Our target was flavodoxin from Pseudomonadota.

Target sequence: MENTVIVFYSRTGTTRQVAEQLAAQLGAEVHEVRDVRSRAGLAGDVRCVVDNLLQRHVAYAYDGRPLAAYDQVVLLTPIWIGRLAAPMRSFLADQGRVQGRLAVVCLMASRGAFNAIEEVARLSGKVPQPVLALLQRQVQTGEAREMLDGFVGQIAAAAQADGGARRAWLSPHEA

Starting binder: DKIKDSPLFNNYLNFAKEEPEYYKWLKKNAKKVDLSDKKEIEKLVLELAEKMRKDGKSESRVQIFGLPAESYLTSQ

Predicted complex (target, then binder):
């Protein structure tokens, strides 16, 4: 029986909501990449923008097992300023190497999913499959339900087929 | 417009939002495609992937679009 982990970062709860829905559907462990310093309020908004514009490595907390321990990793992350949110980027830069299959959900206000997936692939050493790009509006209105069901189905099918091909063309992530 | 009735196509369109020329290309060419037919969506996405290769886009972006459009939930 294979093991699956969901690892997510959520600033305001929308990504957490999707992660919890997926965990119930997949029967997966769930671990959060958490802020160490609050990003609440206007000062938090500014810090999010600055951290992503400058591509800073930021402090985070993570108490889960290494991602390499899992047959299937599912990452969920918001997109800030067209790129992977700084806490998730920082986590993946430190300990994001994946040995099993990797799937990703991005949540965005308008755009940035390609940039985020390219960053995840570079930092993890795996081309994510399946990938899902959701607008925050789609989650809030319930329009994302069929897209999420499809994503779960693709993960389940990959588990039966023993995953997608491992692609050696991606450069290893080297610290 | 039937785009929201096709979760698979909607996902590709959401990815394309940061590439205005490809977003416009997908929306335009979706009018010629039966979005209830997964094979027609797959063909369109493969056409986009080939266009991206000719435009010199990174292989990671091309591979995201170049994969066959499959849904194990709807292919049964």
């Amino acid at each position: 029986m294979e093991n699956t982990v969901i690892v997510f970062y959520s600033r305001t709860g929308t990504t957490r909501q999707v992660a919890e829905q997926l965990a119930a559907q997949l029967g997966a462990e769930v671990h959060e990449v958490r802020d160490v310093r609050s990003r609440a309020g206007l000062a938090g908004d500014v810090r999010c923008v600055v951290d992503n514009l400058l591509q800073r490595h930021v402090a985070y907390a993570y108490d889960g097992r290494p991602l390499a321990a899992y047959d299937q990793v599912v990452l969920l992350t918001p997109i800030w300023i067209g790129r992977l949110a700084a806490p998730m980027r920082s986590f993946l830069a430190d300990q994001g190497r994946v040995q099993g299959r990797l799937a990703v959900v991005c949540l965005m206000a308008s755009r940035g999913a390609f940039n985020a997936i390219e960053e995840v692939a570079r930092l993890s050493g795996k081309v994510p499959q399946p990938v899902l790009a959701l607008l925050q509006r789609q989650v809030q209105t319930g329009e994302a339900r069929e897209m999420l069901d499809g994503f779960v189905g693709q993960i389940a099918a990959a588990a039966q087929a023993d995953g997608g091909a491992r692609r050696a063309w991606l450069s290893p992530h080297e610290a | 417009d039937k785009i929201k009735d096709s979760p698979l196509f909607n996902n590709y369109l959401n990815f394309a939002k940061e590439e205005p020329e490809y977003y416009k290309w997908l929306k335009k060419n979706a009018k010629k495609v039966d979005l209830s037919d997964k094979k027609e969506i797959e063909k369109l996405v493969l056409e986009l992937a080939e266009k991206m290769r000719k435009d010199g886009k990174s292989e990671s972006r091309v591979q995201i679009f170049g994969l066959p459009a499959e849904s194990y939930l709807t292919s049964q």

Every structure and every shift in binding described here came from computation, not measurement.

We began with N14G, in the binder's first helix. N14 lay against the target's A133 and hydrogen-bonded to its backbone and to Q138. Given this replacement, the model expected greatly diminished binding, so the starting design remained our baseline, the best design so far. The mutant could not be placed reliably on the target. Glycine has no side chain to make those bonds, and it may also have loosened the helix.

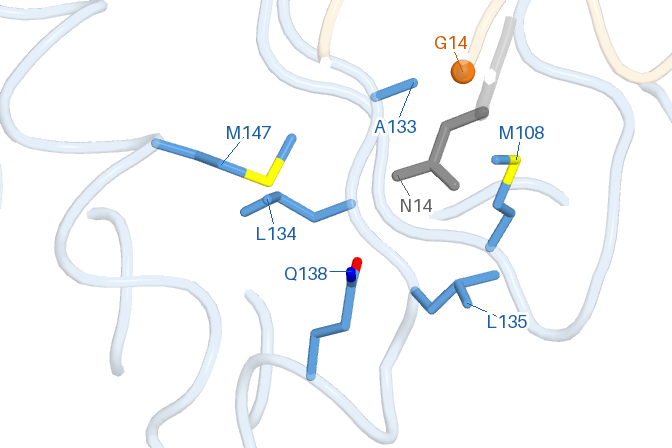
N14G near target A133 and Q138, with the old side chain in gray, the new residue in orange and target residues in blue. In every panel, a dashed line is a polar contact in that particular model; some don't hold up in repeat predictions, and the text doesn't count them.

Next came K17S/E70R. The binder's K17 rested on the target's L135, while E70 had no lasting partner across the interface. This mutant was predicted to show weaker binding than the baseline. No dependable pose emerged. Serine may have been too short to reach L135, though the charge reversal at position 70 could also have mattered.

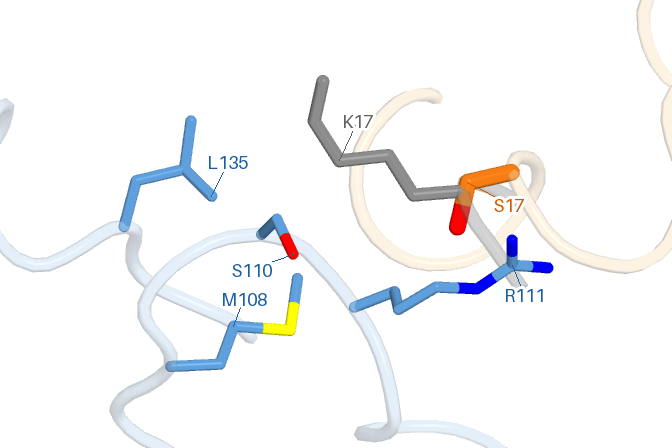
K17S, with target M108, S110, R111 and L135.

In N11L/F65M, the old N11 hydrogen-bonded to the backbone of target V131 and A133 and touched L132, while F65 met target F114. With both replacements in place, the binder was expected to hold far more loosely. Its position was uncertain. Leucine's side chain cannot hydrogen-bond to a strand, a plausible cost that we could not separate from losing the aromatic ring.

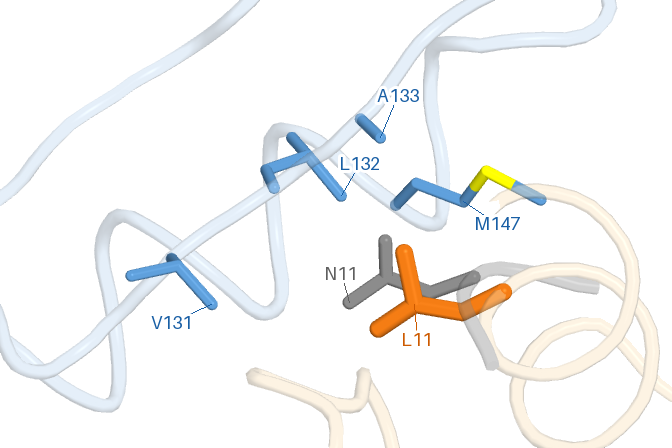
N11L beside target V131, L132 and A133.

F65I/A69P changed that same neighbor of target F114, along with a loop alanine that made no stable contact. The modelled complex was tighter than the baseline, and both replacements were carried forward. I65 still met F114, P69 found no steady partner, and binder S60 now leaned against target E118. Proline may have stiffened the loop, but neither replacement was tested alone.

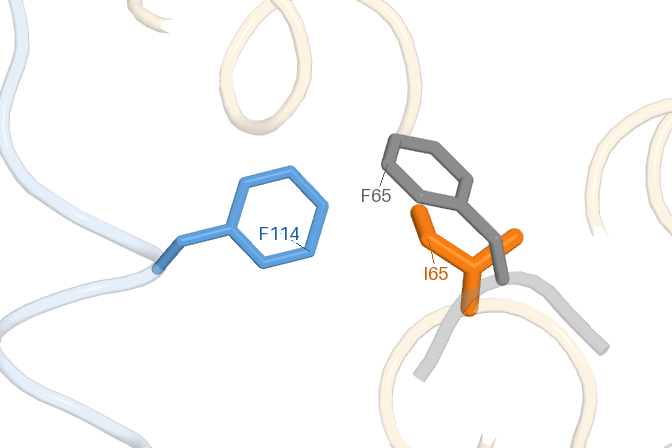
F65I next to target F114.

N11D/I64L altered the asparagine bonded to the target's strand and an isoleucine that touched target F114 and I117. The prediction was that this mutant bound far worse. It had no convincing pose. Like leucine, aspartate lacks the side-chain hydrogen-bond donor of asparagine, which might explain both results at position 11, although L64 could also have fitted poorly.

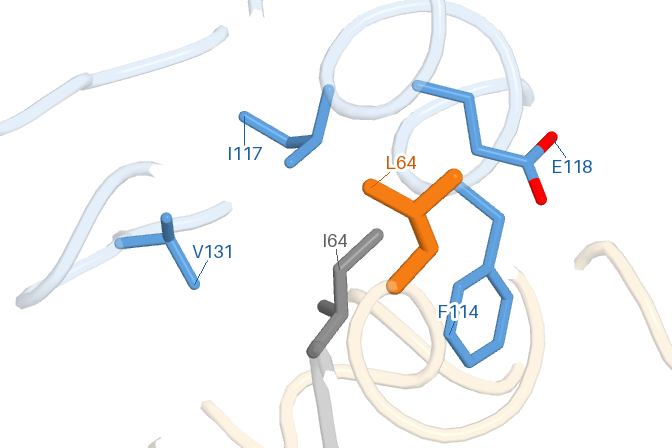
I64L laid onto the earlier design's pose, near target F114, I117, E118 and V131.

With P7F/Q76D, we moved toward the binder's ends. P7 sat against target E146 and M147, and Q76 had no regular contact. Given this pair, the model expected sharply reduced binding. The docking was unresolved. A phenyl ring may have been too bulky for the proline's place, though the added charge could not be ruled out.

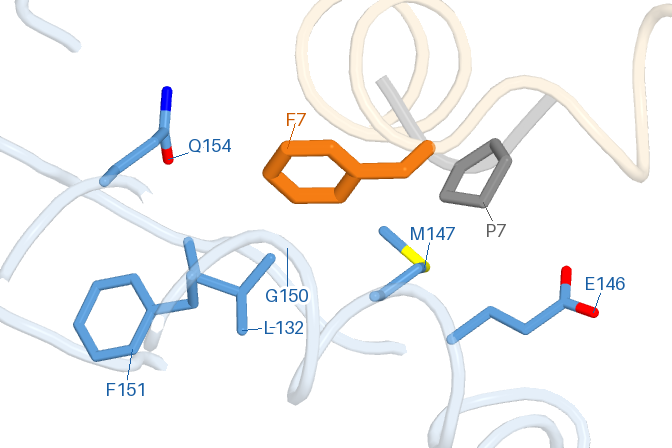
P7F among target L132, E146, M147 and F151.

L73I concerned a leucine in the binder's fifth helix that did not consistently touch the target. The mutant was computed to bind more weakly than the baseline. I73 made no steady contact either, yet binder S58 and S60 lost their hydrogen bonds to target E118, and S60 no longer leaned on it. Perhaps the beta-branched side chain shifted the binder's internal packing.

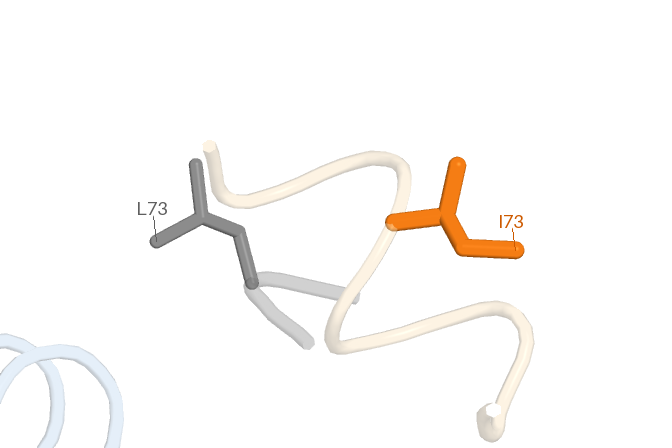
L73I, with the old binder laid onto the new pose and no target residue near enough to draw.

M52G/I65R replaced two binder residues around target F114, which M52 grazed and I65 pressed against. Once both were changed, the predicted hold was much looser. No reliable arrangement was found. Glycine removed nonpolar bulk and arginine brought in a charge, so either could have spoiled the hydrophobic surroundings of that ring.

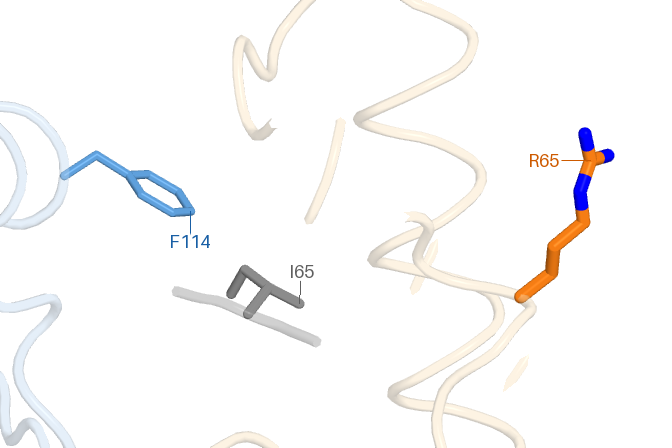
I65R laid onto the earlier design's pose, beside target F114.

Then came F15A. The binder's F15 reached A113, F114 and I117 on a target helix, and V131, L132 and A133 on a target strand. The computed complex was far less tight than the baseline. It lacked a trustworthy pose, probably because a methyl group could not fill the space between helix and strand.

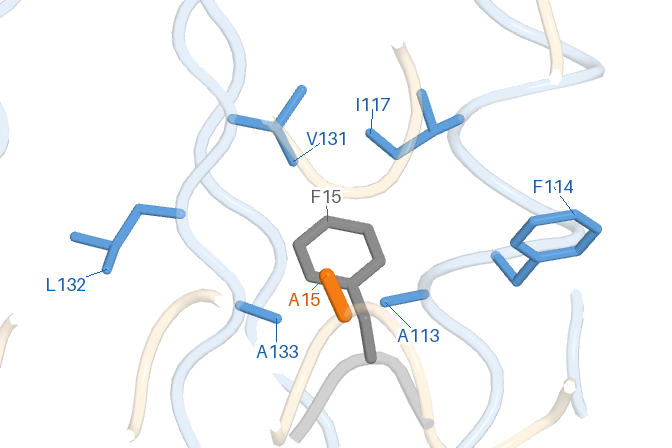
F15A, with target A113, F114, I117, V131, L132 and A133.

In E18D/S60T, the old E18 touched target R111, G112 and F114 and hydrogen-bonded to the backbone from G112 through N115. Binder S60 touched and hydrogen-bonded to target E118. This mutant was predicted to bind better and became the baseline. D18 kept the backbone bonds but let go of R111, T60 touched E118 without the hydrogen bond, and binder M52 settled against target F114. A carboxylate suits the exposed backbone NH groups at the start of a helix, and the shorter one may have capped them with less flexibility. The gain could equally have come from threonine.

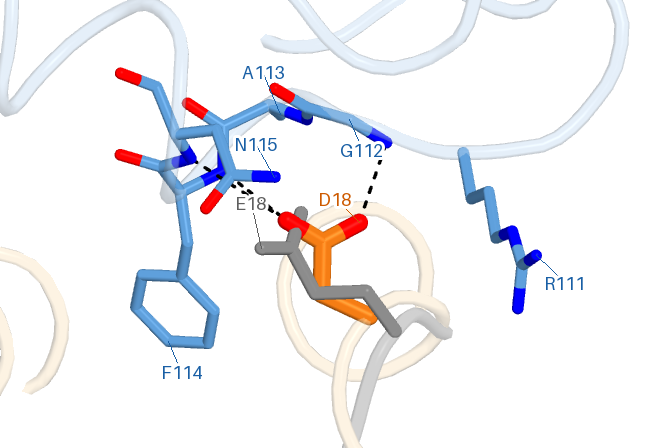
E18D alongside target R111, G112, A113, F114 and N115.

K17S/R61W changed the lysine on target L135 and an arginine that lay against target F114, hydrogen-bonded to N115 and formed a salt bridge with E118. Given these replacements, the model expected diminished binding. S17 only brushed target M108 and S110 through G112, and W61 kept just F114. Elsewhere, binder D18 lost its bond to target A113, S58 its bond to target E118, and I64 its contact with target F114. Tryptophan probably could not stand in for arginine's polar interactions, though K17S had also appeared in an earlier setback.

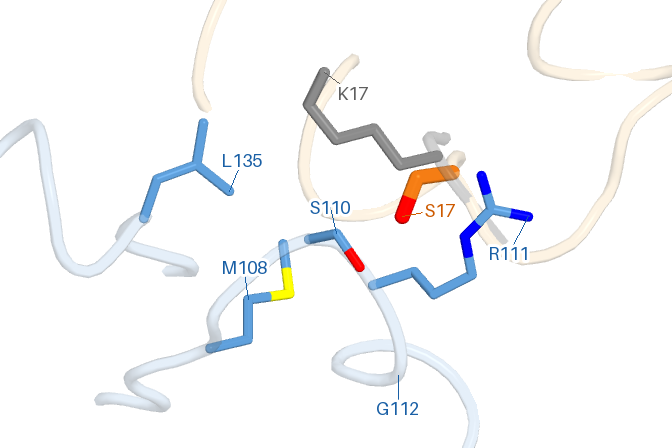
K17S near target M108, S110, R111, G112 and L135.

I65F put the starting residue back where isoleucine touched target F114. The mutant was predicted to show far stronger binding than the baseline, and took its place. F65 met the same ring, while binder T60, Q63 and I64 gained contacts with target I117, W169 and V131, respectively. Binder E19 lost touch with F114. The aromatic side chain seemingly seated this face better, which suggested that the earlier gain had come from A69P, although positions 18 and 60 had changed in between.

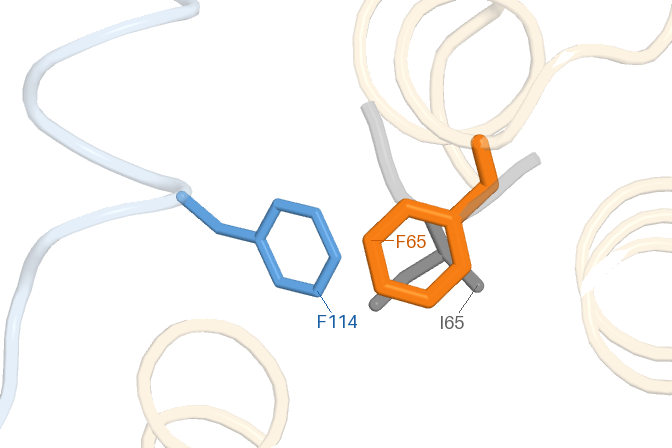
I65F next to target F114.

In N14D/P68V, the old N14 touched target M108 and bonded to A133 and Q138, while P68 rested on target W169. With this pair, the binder was expected to hold far more loosely. It took a different pose, with D14 lacking a steady partner and V68 against target V131. As with glycine, losing the amide at position 14 was a likely cause, though removing the proline may have contributed.

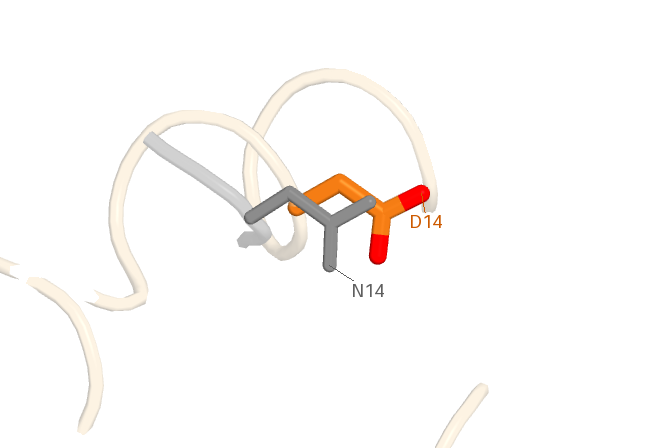
N14D, with the old binder laid onto the new pose and no target residue near enough to draw.

S58E replaced a loop serine that hydrogen-bonded to target E118. By the prediction, this mutant bound far worse. No clear pose emerged, presumably because a small hydrogen-bond donor had given way to a longer side chain that repelled E118.

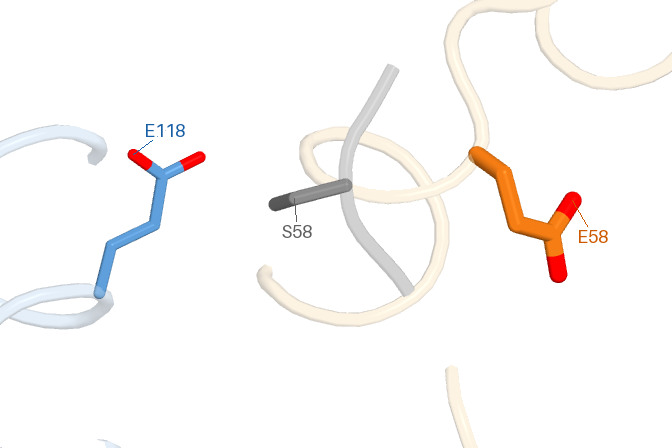
S58E laid onto the earlier design's pose, beside target E118.

In N10D/M52Q, the original residues lay against target M147 and F114, respectively. The model expected greatly diminished binding. Both new residues kept those partners, but binder T60 lost target I117, and binder Q63 and P68 lost target W169. Greater polarity beside nonpolar residues may have hurt, though the local contacts did not explain so large a drop.

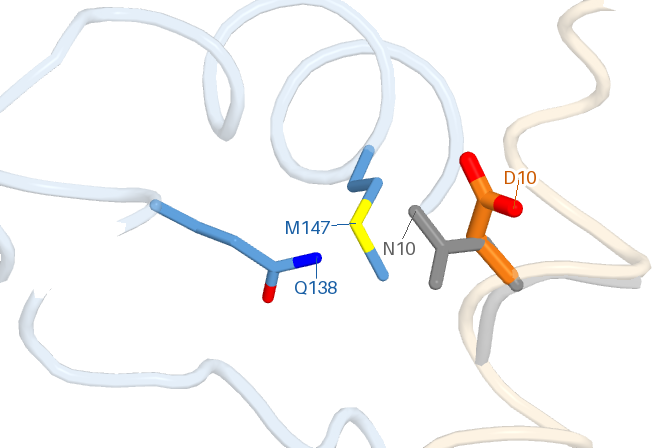
N10D near target Q138 and M147.

The best design overall was therefore the baseline reached with I65F. It differed from the start by E18D/S60T/A69P and was predicted to bind far better, with a confidently modelled interface.

Final binder: DKIKDSPLFNNYLNFAKDEPEYYKWLKKNAKKVDLSDKKEIEKLVLELAEKMRKDGKSETRVQIFGLPPESYLTSQ

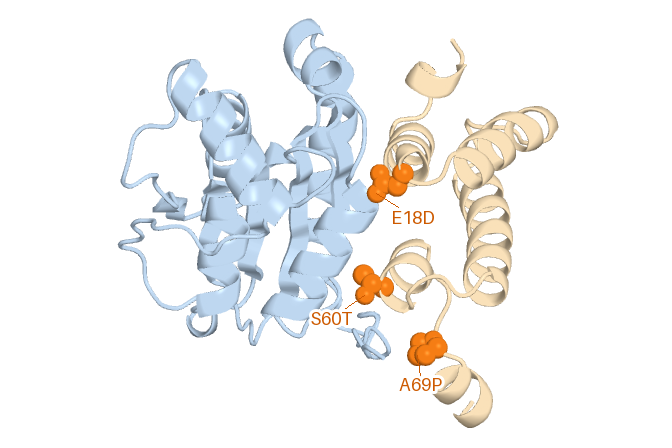
The final complex, with the target in pale blue, the binder in pale orange and side chains that differ from the start as orange spheres.

So what did this target want? On the binder's first helix, the predictions favored asparagines at 11 and 14 to bond to the target's strand, a large hydrophobic ring at 15, and a carboxylate at 18 to cap the target's helix. They favored nonpolar residues at 52, 64 and 65 around target F114, with phenylalanine preferred at 65. Around target E118, they favored small hydroxyl residues at 58 and 60 and arginine at 61. In the final model, binder Q63, P68, P69 and Y72 also gathered against target W169.

The clearest things to avoid were stripping the side chain at 14 or 15, placing an acid at 58, and putting isoleucine at 73. Less certainly, because those replacements came in pairs, the predictions also disfavored bulk at 7, acids at 10, 11 or 14, a short residue at 17, and polar or charged substitutes for the hydrophobic residues around target F114.